A leucine lies at the middle of this site, on a long helix with tyrosines toward both ends. It belongs to the target, a rubrerythrin diiron-binding domain-containing protein from a Candidatus Aminicenantes bacterium. None of these binders has been made or tested; all structures and binding effects are computed.

Target sequence: MIIRRGKLLPKEASSLDILALAIKSEIEAANFYNRLGRKIKADLLKQKVHFLAYEEKKHRAILTRLCRQRFGQVPSSLPEHGLALNIEIASIKKLTVLELFQAALRAEKMAEAFYQEAGDKVEDKEAKAILNYLRRVERSHAALILSETGLLRYFPEDYDVASAHFGEELAHIGP

Starting binder: MRRRRRRRRLEEDAAFLRRQLDALIRAFDEVAADAEDGRYPPDGYTDYLRLNIAQFRRKIEKLLRQR

The two are predicted to dock like this:
């Protein structure tokens, strides 16, 4: 079996280089989900997408803290582009919600693969544990997006309905 | 026969969605195990996943009931 190591990362990337790329990718993901949420009219789906944007902001904070605590500094600059999203921001206005979810799914799968590779490459025990945790979280994001695209296919009217149904479930179950 | 064919197709669609639900449950189990480990305290995400799983399950049941 051929092991594909370093596919997403330069072979000589330092741990701080890896974390800088991760931080940039999380910033791009959060910005993407916020913009997608503004495009969505269905309250249920809009709230879910904004929650994902919030999750990516938490990932950014986790990675920034890790840099400071384990590697002695926060990156002084970030790469111009991250790995997870290779979509032009201007294209968000032109694409359908479904097309944007498909792009998000590709980005989440790439994020999972990135965190797998990053976790394999760093030697610091705490950094490795955090990167593996983020890998599992990004896998769950991909599963959430995939489930929404499936539901859109069979229940398109629920994505055009006012928030009453979603609000009732949230009020019943709490926060 | 047409009712049986439609019922069978509906069950195939529900089976497809149930496989997606199973994938979401597996992803939830991994994240929930991290929270139980104590290194990654709960911050609402596992509750959010649980709500999504419940909603998805209800949609599958709704699909089967309507058809």
């Amino acid at each position: 079996m051929i092991i594909r190591r370093g596919k997403l990362l330069p072979k000589e990337a330092s741990s701080l280089d890896i974390l800088a790329l991760a931080i940039k990718s999380e910033i791009e993901a959060a910005n993407f989900y916020n913009r997608l949420g503004r495009k969505i009219k269905a309250d249920l789906l809009k709230q879910k997408v904004h929650f994902l944007a919030y999750e990516e902001k938490k990932h950014r904070a986790i990675l920034t803290r890790l840099c400071r605590q384990r590697f002695g500094q926060v990156p002084s600059s970030l790469p111009e582009h991250g790995l997870a999203l290779n979509i032009e921001i201007a294209s968000i206005k032109k694409l359908t919600v479904l097309e944007l979810f498909q792009a998000a799914l590709r980005a989440e799968k790439m994020a999972e693969a990135f965190y797998q590779e990053a976790g394999d490459k760093v030697e610091d025990k705490e950094a490795k544990a955090i990167l593996n945790y983020l890998r599992r979280v990004e896998r769950s994001h991909a599963a959430l997006i995939l489930s929404e695209t499936g539901l859109l296919r069979y229940f398109p009217e629920d994505y055009d309905v006012a928030s009453a149904h979603f609000g009732e479930e949230l009020a019943h179950i709490g926060p | 026969m047409r009712r049986r064919r439609r019922r069978r197709r509906l069950e195939e669609d529900a089976a497809f969605l149930r496989r997606q639900l199973d994938a979401l449950i597996r992803a939830f189990d991994e994240v929930a195990a991290d929270a139980e480990d104590g290194r990654y305290p709960p911050d609402g995400y596992t509750d959010y996943l649980r709500l999504n799983i419940a909603q998805f399950r209800r949609k599958i049941e709704k699909l089967l009931r309507q058809r």

The 67-residue binder has two helices joined by a loop, and both rest on that leucine, target Leu144. The loop lies by target Tyr133, while the opposite end of the interface covers target Tyr154 and Phe155.

Problem: What does L24M+E30K+Y40R do to the starting design?

Solution: Predicted affinity falls sharply, so the starting design stays. The variant cannot be placed reliably, leaving its contacts unknown. Binder Glu30 originally forms a salt bridge with target Arg139 and lies against target Arg136, so lysine may be repelled there, though the other substitutions could also matter.

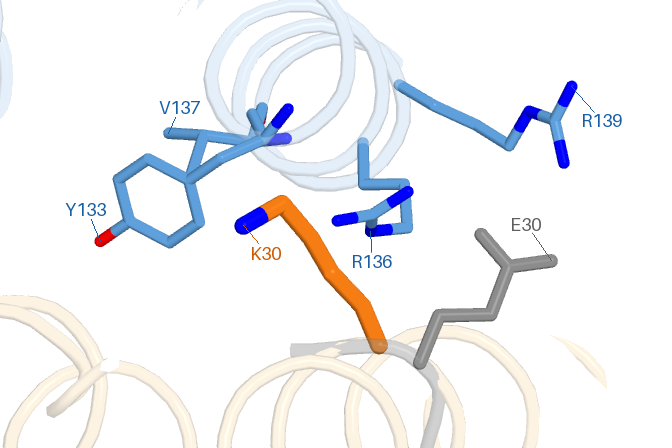
E30K is overlaid on the earlier pose, with the old side chain gray, the new one orange, and target Tyr133, Arg136, Val137 and Arg139 blue. Each close-up shows one of several predicted models, with close polar atoms joined by dashes; only those that persist from model to model count as bonds in the text.

Problem: How does D13L+E30K+Y40M fare?

Solution: It brings a large predicted loss and is discarded. Again no trustworthy pose emerges. The shared charge reversal is a suspect, but the binder also gives up Asp13, which hydrogen-bonds to target Tyr154, and Tyr40, which rests on target Tyr133.

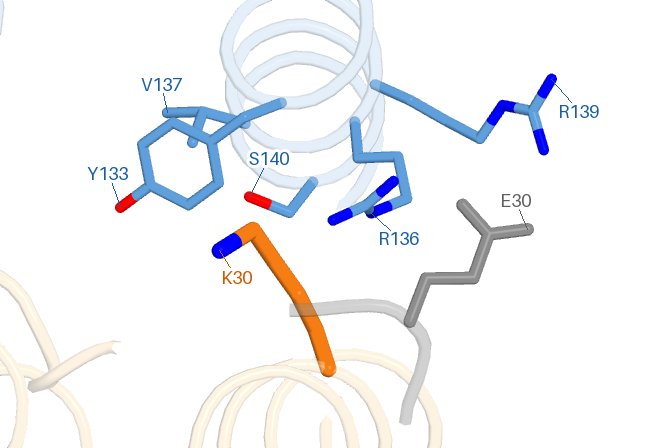
E30K is shown with target Arg136, Arg139 and Ser140.

Problem: What follows from Y45E+L51V+R58Y in the second helix?

Solution: The variant is expected to reduce affinity greatly and is dropped. Binder Tyr45 fits against target Phe51 and hydrogen-bonds to target Ser140 and His141. Glutamate trades this for a salt bridge to target Lys58, while approaching the like charge of target Glu55. The other two positions make no lasting contact, so Y45E is the likeliest cause.

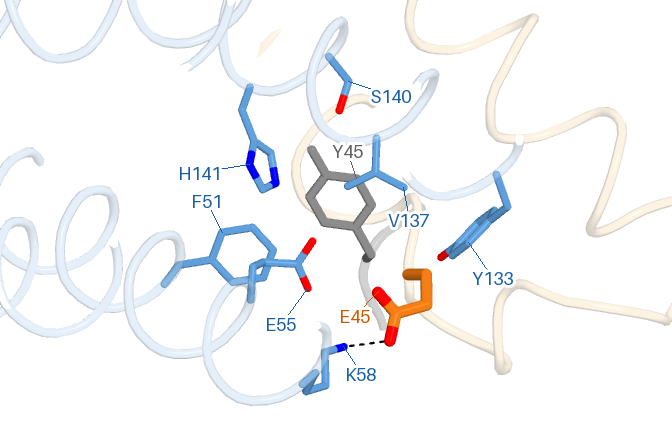
Y45E is shown with target Phe51, Glu55, Lys58 and His141.

Problem: What is the effect of F16D+Y45L?

Solution: Predicted affinity rises, making this the best design so far. Binder Leu45 loses the tyrosine's hydrogen bonds but nestles against target Phe51 and Val137, a nonpolar patch that plausibly suits it. Binder Asp16 hydrogen-bonds to target Tyr154, which phenylalanine only grazes. Either substitution could supply the gain.

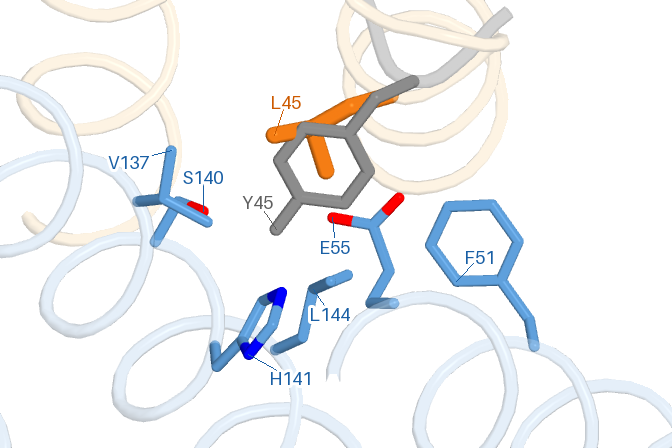
Y45L is shown with target Phe51, Val137, Ser140 and His141.

Problem: Does adding R9V+Q55Y matter?

Solution: Predicted binding is about the same, and the pair is left out. Binder position 9 stays off the interface. Binder Tyr55 exchanges glutamine's hydrogen bond to target Lys48 for packing against target Leu151, Phe166 and Leu170, perhaps an even trade.

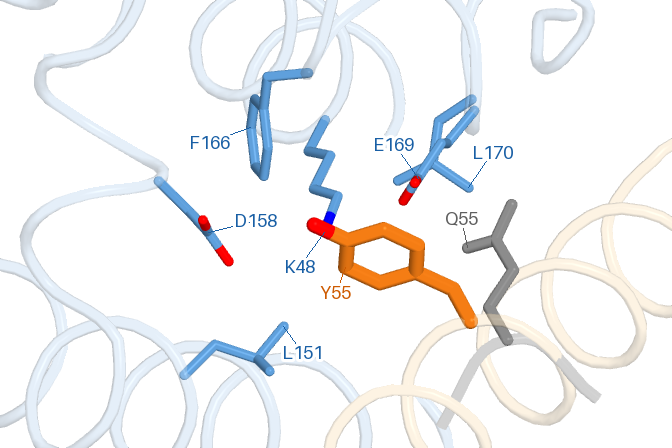
Q55Y is shown with target Lys48, Leu151, Phe166 and Leu170.

Problem: What comes of D13Q+Y40F+P42N?

Solution: The set is predicted to boost binding and is carried forward. In the binder's loop, Asn42 replaces an unengaged proline and hydrogen-bonds to target Glu55, Lys58 and Tyr133. Binder Phe40 keeps a ring against target Ile130 and Tyr133 and also reaches target Ala129, while binder Gln13 preserves contact with target Tyr154. The new hydrogen bonds are a plausible explanation, but no variant isolates them.

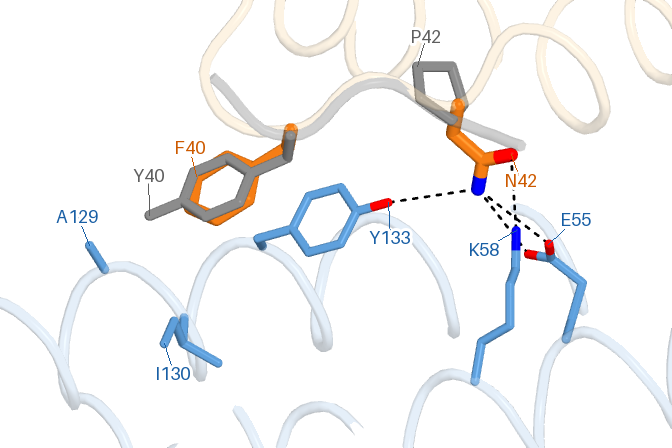
Y40F+P42N is shown with target Glu55, Lys58, Ala129, Ile130 and Tyr133.

Problem: How does F40A+L49Y compare with the best design so far?

Solution: Predicted affinity falls, and neither is kept. Binder Ala40 loses the ring's contacts around target Tyr133. Binder Tyr49 retains leucine's packing and adds a hydrogen bond to the backbone of target Ser140, so the missing ring seems the more likely cost.

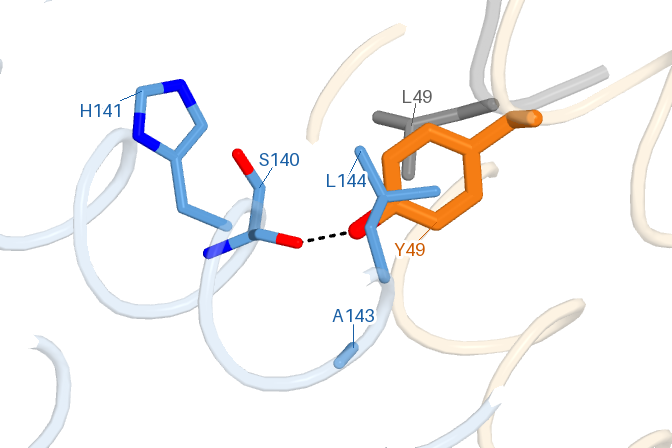
L49Y is shown with target Ser140, His141, Ala143 and Leu144.

Problem: What does R26E do alone?

Solution: Expected affinity holds steady, so binder Arg26 stays. Glutamate turns a like-charge encounter with target Arg139 into a salt bridge. That looks favorable, and the contacts do not explain the flat result.

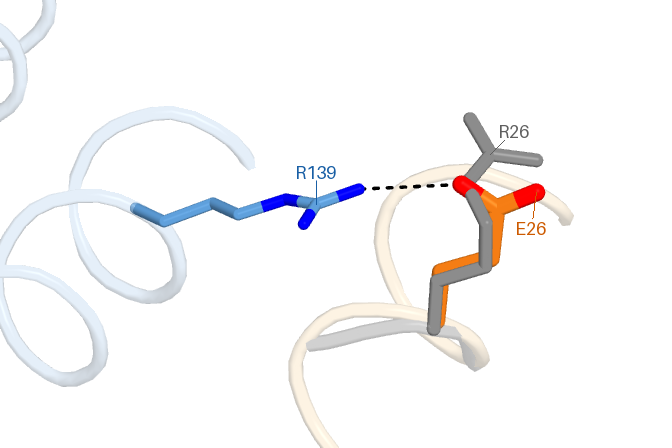
R26E is shown with target Arg139.

Problem: What happens with N52Q?

Solution: This substitution is expected to enhance affinity and joins the best design so far. Binder Gln52 still lies against target Leu144 and now hydrogen-bonds to target Lys48, Ser147 and Glu148. One extra methylene apparently brings the amide within reach of these partners. Nearby, binder Tyr48 gains a hydrogen bond to target Glu148 and contact with target Leu52.

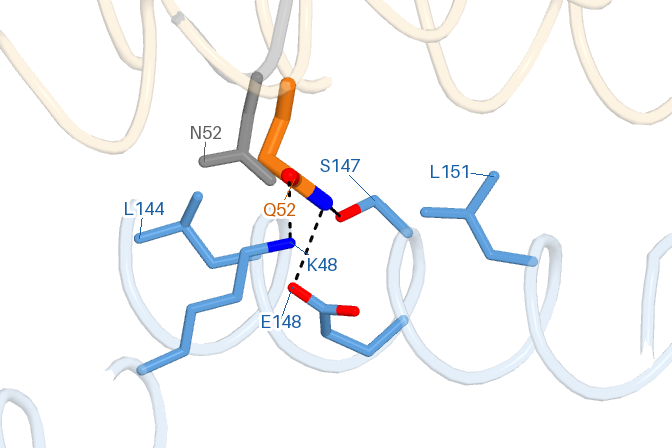
N52Q is shown with target Lys48, Leu144, Ser147 and Glu148.

Problem: How does the design respond to Q52L+F56Y+K59E?

Solution: The result is a predicted loss, and the variant is set aside. Binder Leu52 still packs but cannot make glutamine's hydrogen bonds. Binder Glu59 puts a negative charge beside target Asp158, formerly lysine's salt-bridge partner. Either may outweigh the new hydrogen bond from binder Tyr56 to the backbone of target Ser147.

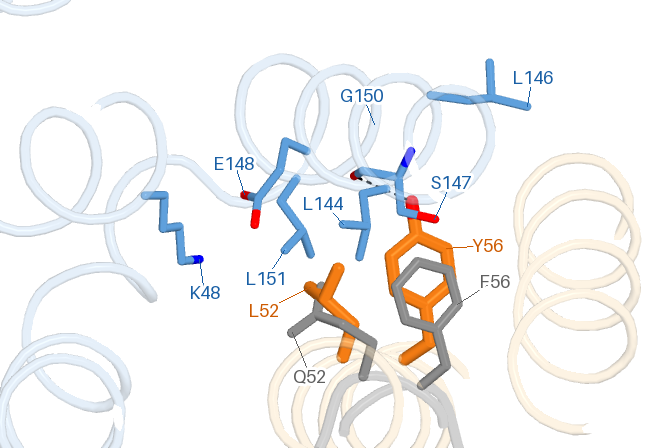
Q52L+F56Y is shown with target Lys48, Ser147, Glu148 and Leu151.

Problem: Does D16E make a difference?

Solution: Predicted affinity is essentially unchanged, and binder Asp16 remains. The longer acid still touches target Tyr154 but loses the hydrogen bond, which suggests that this bond is dispensable.

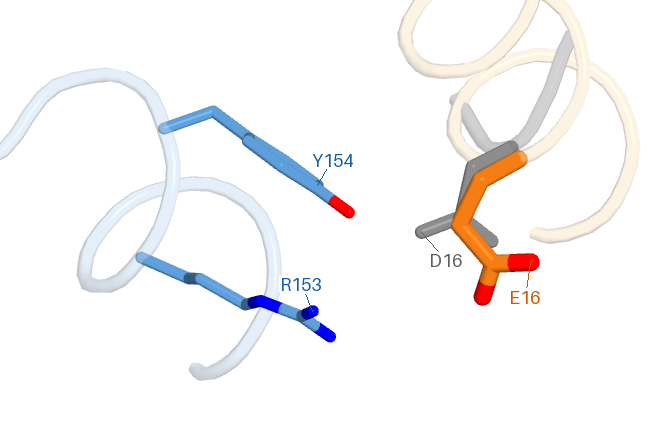
D16E is shown with target Arg153 and Tyr154.

Problem: What does A27N bring?

Solution: Modelled binding stays level, so binder Ala27 is retained. Asparagine keeps alanine's contact with target Ser140, hydrogen-bonds to its side chain and backbone, and reaches target Arg139. The cost of stripping water from the amide may cancel the benefit.

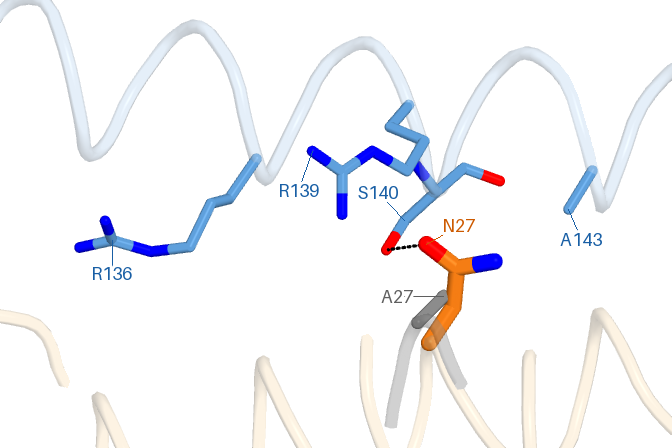
A27N is shown with target Arg136, Arg139, Ser140 and Ala143.

Problem: What results from L17R+L24M+E30K in the first helix?

Solution: The trio is predicted to diminish binding severely and is discarded. The binder shifts on the target. Its Arg17 loses leucine's contacts with target Gly150 and Phe155, its Met24 leaves target Ala143 and Leu144, and its Lys30 forfeits the salt bridge to target Arg139. E30K again accompanies a large predicted loss, although its own share cannot be separated.

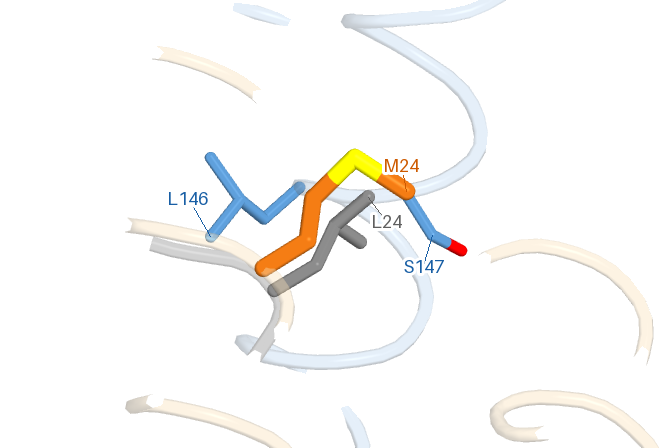
L24M is shown with target Leu146 and Ser147, with the old binder overlaid on the new pose.

Problem: How does L24M+F40N+L45H turn out?

Solution: It is expected to reduce affinity and is not adopted. Binder Met24 again loses target Leu144. Binder His45 hydrogen-bonds to target Glu55 and Ser140 but leaves target Phe51, and binder Asn40 hydrogen-bonds to target Tyr133 while offering it less surface than a ring. The added polar contacts seem not to repay the lost nonpolar packing.

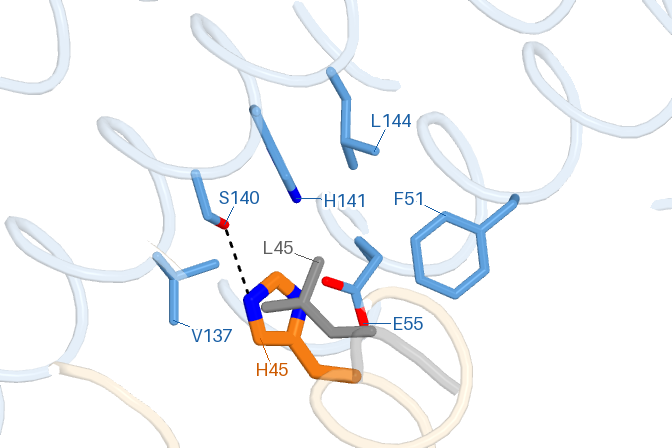
L45H is shown with target Phe51, Glu55, Val137 and Ser140.

Problem: What is the outcome of L17I+L49A+Q55M?

Solution: Predicted affinity falls steeply, and the best design so far stands. Binder Ala49 scarcely reaches target Leu144, and binder Ile17, branched closer to the backbone than leucine, loses target Gly150. Binder Met55 touches target Leu151 as glutamine does. Looser hydrophobic packing is the probable cause, despite a new salt bridge from binder Asp16 to target Arg153.

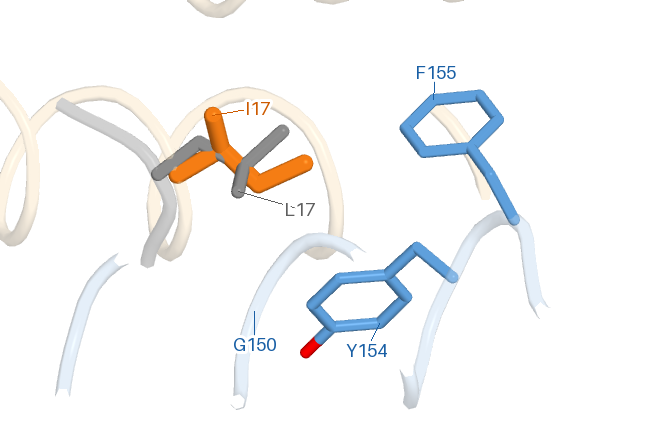
L17I is shown with target Gly150, Tyr154 and Phe155.

Problem: Where does Y48F+Q52A lead?

Solution: It leads to a predicted loss, so neither is kept. Binder Phe48 preserves most of the ring's packing but loses target Leu52 and the hydrogen bond to target Glu148. Binder Ala52 gives up the bonds to target Lys48, Ser147 and Glu148 and only brushes target Leu144. This fits the inference that the polar network matters.

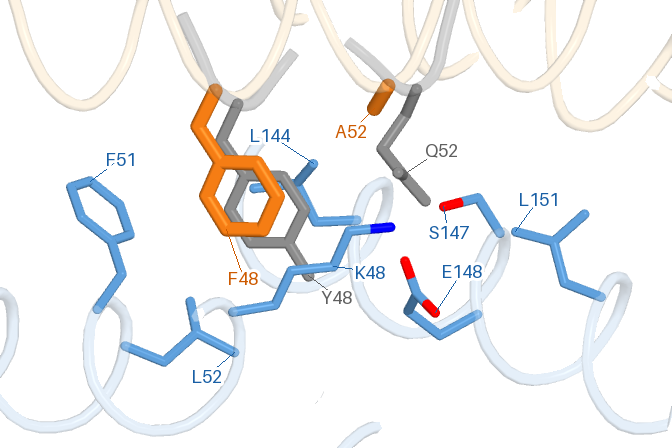
Y48F+Q52A is shown with target Lys48, Phe51, Leu144, Ser147 and Glu148.

Problem: What does the combination R26E+A27N do?

Solution: Predicted affinity hardly moves, and the pair is not taken up. Here binder position 26 has no stable contact as either arginine or glutamate. Binder Asn27 again hydrogen-bonds to target Ser140 without evident benefit.

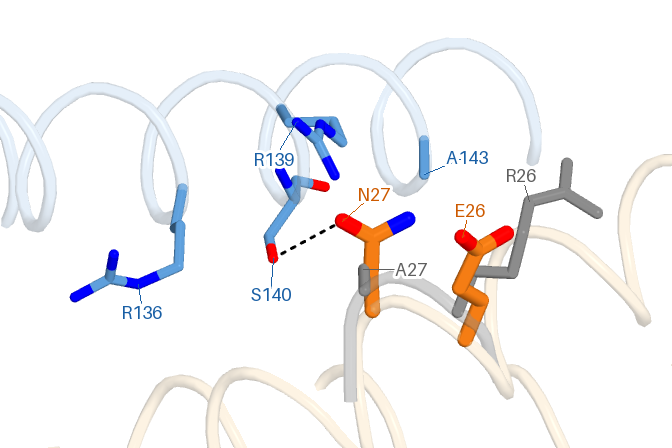
R26E+A27N is shown with target Arg136, Arg139, Ser140 and Ala143.

The best design overall carries D13Q+F16D+Y40F+P42N+Y45L+N52Q. It shows a large predicted gain over the start, with a confidently modelled interface.

Final sequence: MRRRRRRRRLEEQAADLRRQLDALIRAFDEVAADAEDGRFPNDGLTDYLRLQIAQFRRKIEKLLRQR

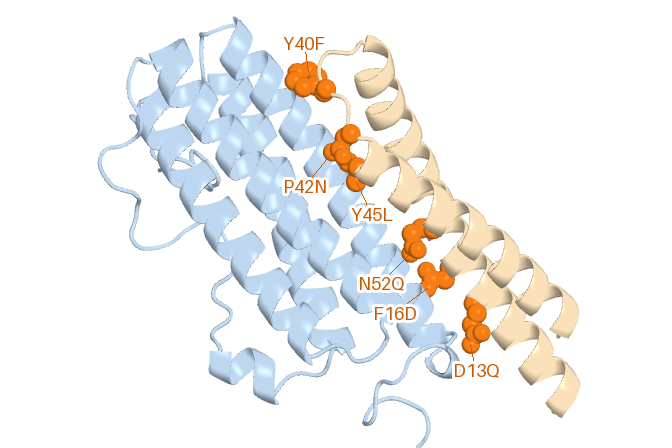
The whole final complex has the target in pale blue and the binder in pale orange, with side chains that differ from the start as orange spheres.

The predictions favor a binder with a close-fitting nonpolar face. Leucines at binder positions 24 and 49 flank target Leu144, binder Leu17 covers target Gly150, Tyr154 and Phe155, and binder Leu45 meets target Phe51 and Val137. An aromatic ring at binder position 40 rests on target Tyr133. These preferences are inferred from substitutions made in groups.

Around that face, the predictions favor well-placed polar groups. The clearest is binder Gln52, which reaches target Lys48, Ser147 and Glu148. Less direct evidence supports binder Tyr48 beside it, Asn42 in the binder's loop, an acid at binder position 30 facing target Arg139, and a base at binder position 59 facing target Asp158. Extra polar contacts at binder positions 26 and 27 bring no predicted gain. The changes to avoid are reversing the charges at binder positions 30 and 59, removing the amide at 52, and shrinking the nonpolar side chains that face the target or making them polar.